# Fitting a minibinder to a DUF1292 domain protein

The target, a DUF1292 domain-containing protein from Eubacteriales, poses a mixed chemical problem. Nonpolar side chains from its strands and a helix lie among charged groups and exposed backbone. A binder must cover the greasy surface while leaving polar groups either paired or in water.

Target sequence: MLSKLAKNQYVKLVKEDENKGKEVEYGVVLHEHDNKYDIMSIGFENKNGVFLGYPTEVNNLVQTYTTEDAMFYEVKEDEVRRKMNIWLEKNCGK

Starting 89-residue minibinder: DIIMEKLLKLKAELKAAIKELMAVKRTDKAGVQKILNKLLNIESNLAKAGKEIAENPDSPFHRAEYYEYMVIKTYLGLVKGFTERELAE

Modelled complex:
């Protein structure tokens, strides 16, 4: 679990909710200021752990976080790209 | 803000190209090539917008433009890479 993030770092965000359970998101840090981080979303995991990629209906993909808003874990860019490629393979070119 | 207008247009074009990619059959190589050509055109125009953003670091819109640019660039790179692989098959 990370206590500090850096610009251009890829991250896994885990949000625990007593009613909704575990929510997982993947993103990249675009900016940091005063222990706040603006993070661009790349995708989410549904309740079955299946990665869901580019949401063509969402207009705002950048959100501001503090380290108190989620548990943050380091991920490799290549891992996130692989997850997106799997989603594209499933949803495109059929 | 002229730069932001260009970025929002490119974002809309990218969203449309992704919807086309989700609908096209893998065997329709002409259709996939047409989509790749749209992605390449978006990439060229995005590079021009990126240069304008970098040339205006003191603009009050700079961060918002940078965020929009990065969103488009990141998703374009992923979708373009996938589309290129579909053509190679």
């Amino acid at each position: 679990m990370l206590s500090k993030l850096a610009k251009n770092q890829y991250v896994k965000l885990v949000k625990e909710d007593e009613n909704k359970g575990k929510e997982v998101e993947y993103g990249v840090v675009l900016h940091e200021h005063d222990n706040k981080y603006d993070i661009m979303s790349i995708g989410f995991e549904n309740k079955n752990g299946v990665f869901l990629g580019y949401p063509t209906e969402v207009n705002n993909l950048v959100q501001t976080y503090t380290t108190e808003d989620a548990m943050f874990y380091e991920v490799k860019e290549d891992e996130v790209r692989r997850k997106m490629n799997i989603w594209l393979e499933k949803n495109c070119g059929k | 803000d002229i730069i932001m207008e260009k970025l929002l247009k490119l974002k809309a074009e990218l969203k449309a190209a992704i919807k086309e990619l989700m609908a096209v059959k893998r065997t329709d190589k002409a259709g996939v090539q047409k989509i790749l050509n749209k992605l390449l055109n978006i990439e060229s125009n995005l590079a021009k917008a990126g240069k304008e953003i970098a040339e205006n670091p003191d603009s009050p819109f700079h961060r918002a433009e940078y965020y929009e640019y990065m969103v488009i660039k990141t998703y374009l790179g992923l979708v373009k890479g996938f589309t290129e692989r579909e053509l190679a098959e």

All structures and outcomes here are computed predictions, untested by experiment. Each candidate is built on and compared with the reference, the best design so far.

## Y67H and F82T

Binder Y67 touches target L30, H31 and V62 and hydrogen-bonds to D38, while binder F82 rests against target L88, E89 and C92. With Y67H and F82T, the binder is predicted to bind far more loosely. No reliable pose emerges, so contacts cannot explain the loss.

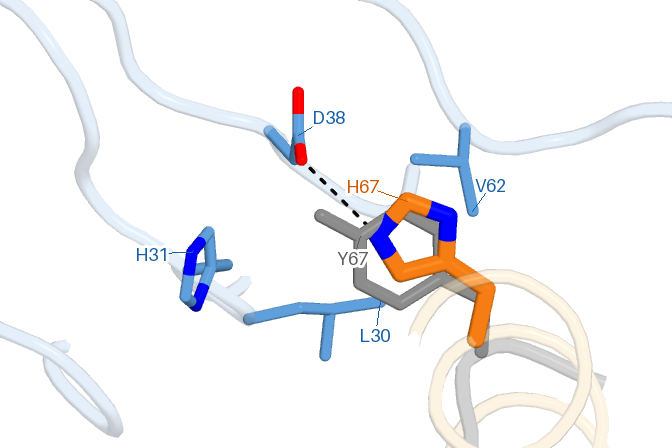
Y67H, with the old side chain gray, the new one orange, and target L30, H31, D38 and V62 blue. The close-ups each come from a single predicted structure, whose polar contacts are dashed; only those that persist from model to model count as bonds in the text.

## R63E

Binder R63 lies against target H31 and hydrogen-bonds to it. With R63E, binding is expected to decrease. The glutamate loses that contact and sits near target D38, where like charges probably repel.

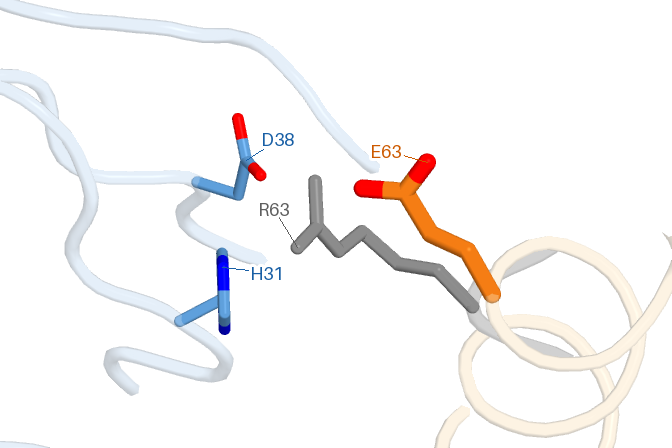
R63E beside target H31 and D38.

## V71A and F82L

Binder V71 contacts target M40 and L61; binder F82 meets target L88, E89 and C92. V71A with F82L is predicted to leave binding much weaker. Alanine now touches target N60, and leucine target N85 and L88. Both nonpolar patches seem less well covered, though the two costs cannot be separated.

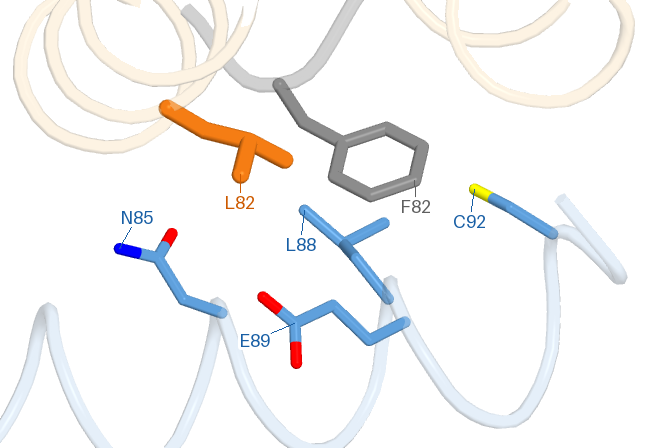
F82L with target N85, L88, E89 and C92.

## L78K and F82Y

Binder L78 leans on target R81 and M84, a helical turn from where binder F82 meets target L88. Grafting L78K and F82Y onto the reference greatly loosens its modelled grip. The pose is uncertain; burying either a charge or a hydroxyl could be responsible.

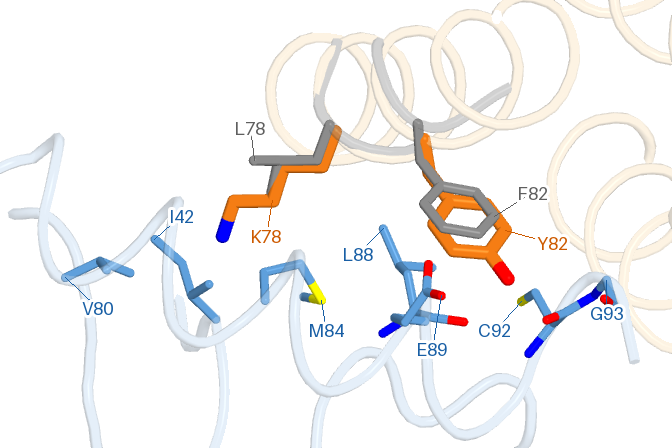
L78K and F82Y laid onto the reference pose, near target I42, M84, L88 and C92.

## R63N

R63N replaces the binder arginine that bonds to target H31. This candidate is predicted to bind less favorably than the reference. Asparagine finds no lasting partner. Since a neutral replacement also suffers, arginine's reach or positive charge probably matters.

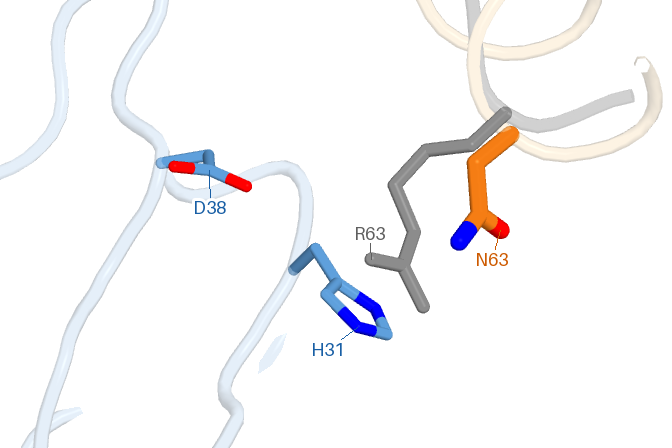
R63N beside target H31 and D38.

## R26Y

Binder loop residue R26, which hydrogen-bonds to the backbone of target G93, becomes tyrosine. The predicted outcome is a decline in binding. The ring still touches G93 but makes no hydrogen bond, suggesting that proximity alone is insufficient here.

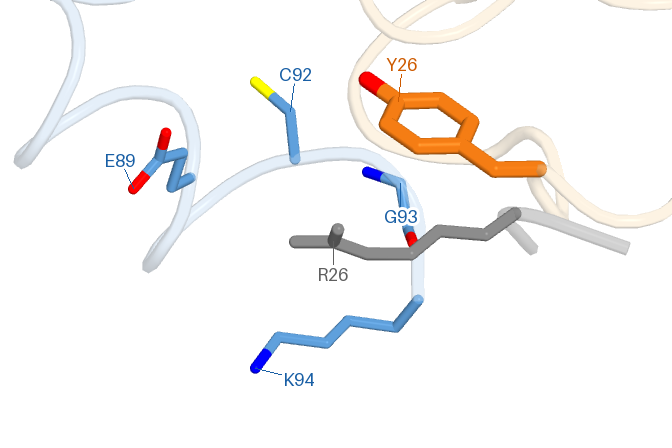
R26Y with target E89, C92, G93 and K94.

## Y75L and R85L

Binder Y75 hydrogen-bonds to the target backbone at S41 and I42 and nestles among Y54, L61 and M84. Binder R85 bonds to target N85. With Y75L and R85L, predicted binding is looser. The leucines merely graze target P55 and N85, respectively. Neither side chain can hydrogen-bond, and either loss may contribute.

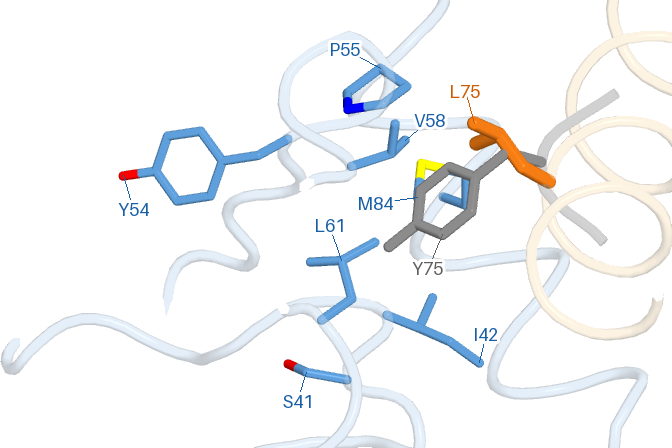
Y75L with target S41, I42, Y54, P55, L61 and M84.

## T74V

Binder T74 sits against target M40. With T74V, binding is expected to increase, and this candidate becomes the reference. Valine reaches target V28 and I42 as well as M40. Exchanging a hydroxyl for a methyl preserves the branched shape and probably avoids the cost of stripping water from a polar group.

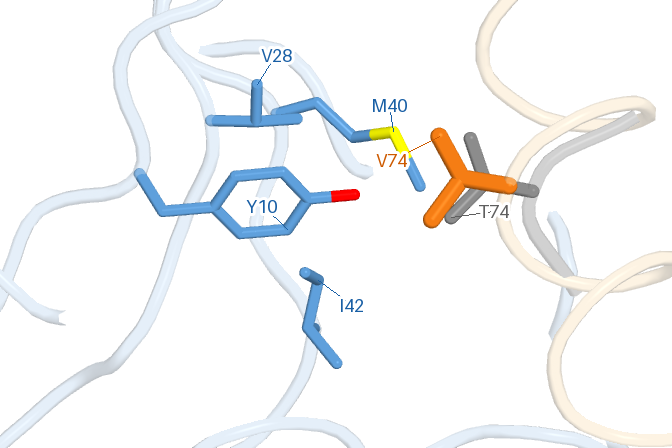
T74V with target Y10, V28, M40 and I42.

## I18G

In this reference, binder I18 contacts target P55 and T56. I18G is predicted to leave the binder holding much less tightly. Glycine only brushes T56. Removing the side chain sacrifices nonpolar contact and may also destabilize the binder's first helix.

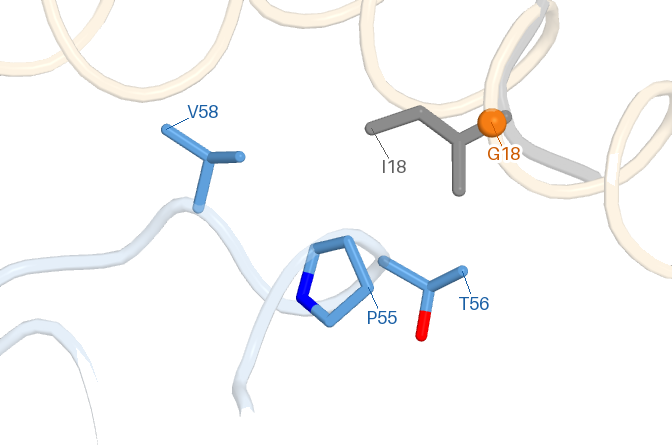
I18G beside target P55, T56 and V58.

## K11T and Y67N

Binder K11 touches target V58 and N59, bonding to the V58 backbone. Binder Y67 contacts target L30, H31, D38 and V62. Adding K11T and Y67N improves the computed grip, and both join T74V in the reference.

Threonine skims target Y54, while asparagine retains target L30 and V62. Elsewhere, binder L21 and V24 gain backbone hydrogen bonds to target G93 and K94. The benefit may come from how the whole binder settles, but this pair alone cannot assign credit.

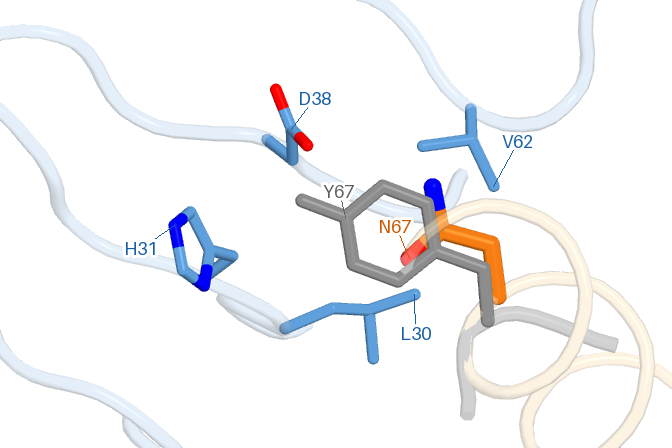
Y67N with target L30, H31, D38 and V62.

## L78Y and F82H

L78Y and F82H alter the binder residues facing target R81 and M84, and target L88, E89 and C92, respectively. The candidate is predicted to bind about as favorably as the reference, which is retained. Tyrosine adds target I42, and histidine keeps L88 and C92. Both rings appear acceptable together, although a gain at one could mask a loss at the other.

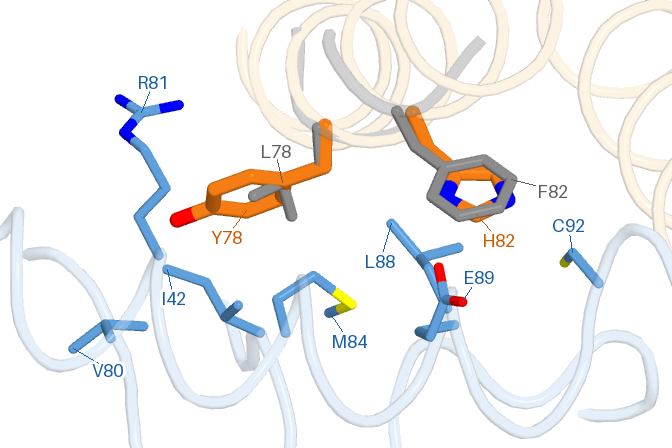
L78Y and F82H with target I42, R81, M84, L88 and C92.

## L14F and R85K

Binder L14, touching target Y54, becomes phenylalanine, and binder R85, bonded to target N85, becomes lysine. The computed result is weaker binding. Phenylalanine scarcely reaches target P55. Lysine forms a salt bridge with target E89, but binder R63 loses its bonds to target H31 and D38. The new ion pair apparently cannot offset the losses.

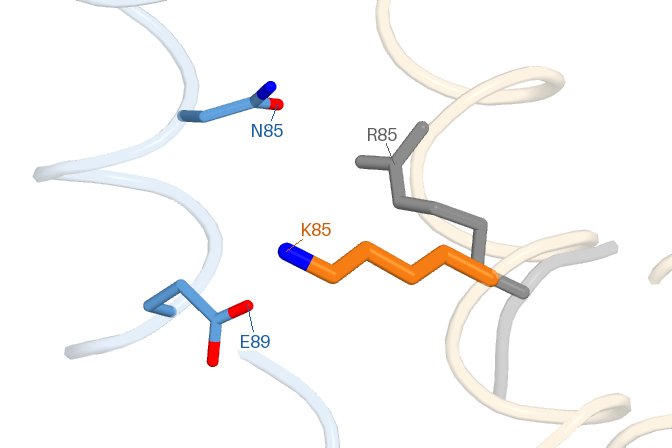
R85K beside target N85 and E89.

## L21D

Binder L21 rests on target C92 and shares a backbone hydrogen bond with G93. With L21D, modelled binding is far looser. Both contacts persist, so they do not explain the result. A plausible cause is the cost of partly burying a carboxylate without a compensating charge.

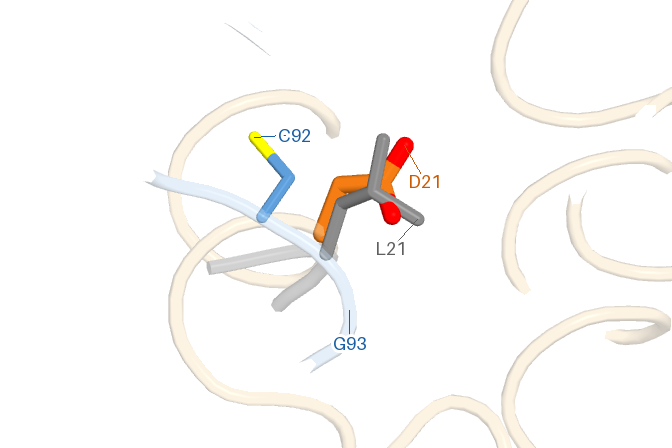
L21D beside target C92 and G93.

## V71F and R85S

Binder V71 touches target M40, Y54 and L61, while binder R85 bonds to target N85. With V71F and R85S, binding is expected to stay about level, and the reference stands. Phenylalanine keeps valine's partners, while serine has no stable contact. Position 71 seems to have room for a larger nonpolar group, at least in this pairing.

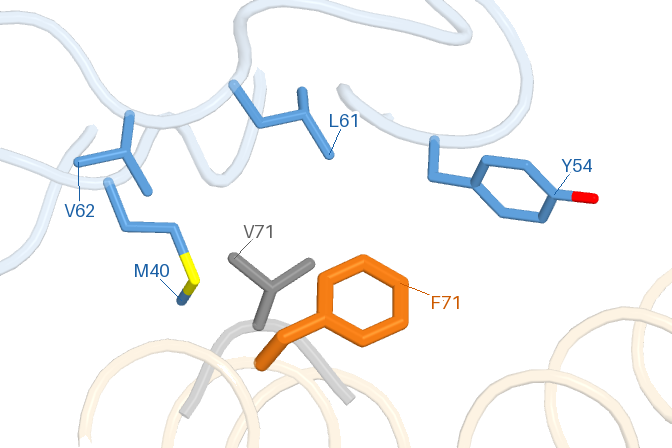
V71F with target M40, Y54, L61 and V62.

## Y75R

Binder Y75 now lies among target M40, I42, L52, G53 and Y54, bonding to the backbone of S41, I42 and Y54. Y75R is predicted to leave binding less tight. Arginine touches target M40 and L61 and bonds to the P55 backbone instead. Its flexible, charged chain probably cannot reproduce the fit of a rigid ring tipped with a hydroxyl.

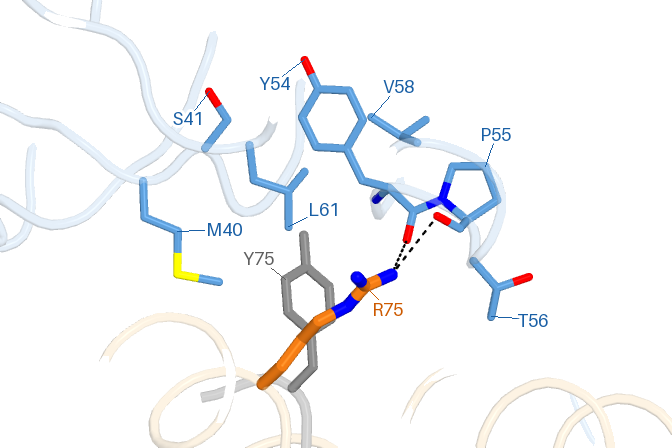
Y75R with target M40, S41, Y54, P55 and L61.

## N67Y

Binder N67 contacts target L30 and V62. Restoring tyrosine with N67Y leaves the modelled grip essentially unchanged, so asparagine stays. Tyrosine regains target H31 and the hydrogen bond to D38, while binder R63 loses its salt bridge to D38, possibly an even trade. This tie points to K11T as the likely source of the earlier paired gain.

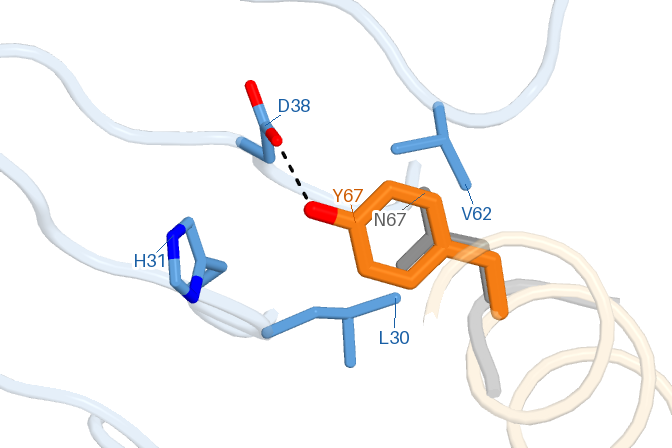
N67Y with target L30, H31, D38 and V62.

## K11T, Y67N and T74V together

The best design overall carries these three changes. It is predicted to bind far better than the start, with a confidently modelled interface.

Final sequence: DIIMEKLLKLTAELKAAIKELMAVKRTDKAGVQKILNKLLNIESNLAKAGKEIAENPDSPFHRAEYNEYMVIKVYLGLVKGFTERELAE

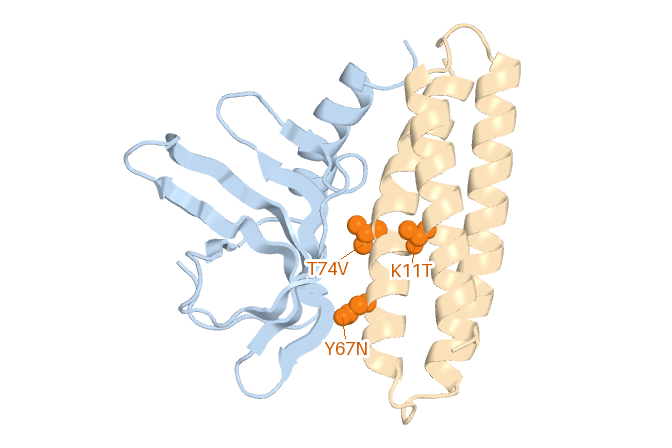
The whole complex, with the target pale blue, the binder pale orange, and the K11T, Y67N and T74V side chains as orange spheres.

## What the target asks of a binder

The predictions favor a nonpolar center on the binder's third helix, with V71 and V74 over target M40, and Y75 supplying both a ring and hydrogen bonds to target backbone. Binder L78 and F82 extend this surface onto the target helix. V71F, L78Y and F82H are tolerated in their tested pairings, whereas pairs containing F82T, F82L or F82Y fare much worse.

On the binder's first helix, the predictions favor nonpolar I18 and L21, probably leucine at 14, and threonine over lysine at 11. At the binder's polar edges, they favor arginine at 26 and 63, while position 67 accepts asparagine or tyrosine. They argue most clearly against glycine at 18 and aspartate at 21, and also against a negative charge near target D38 or arginine in place of binder Y75.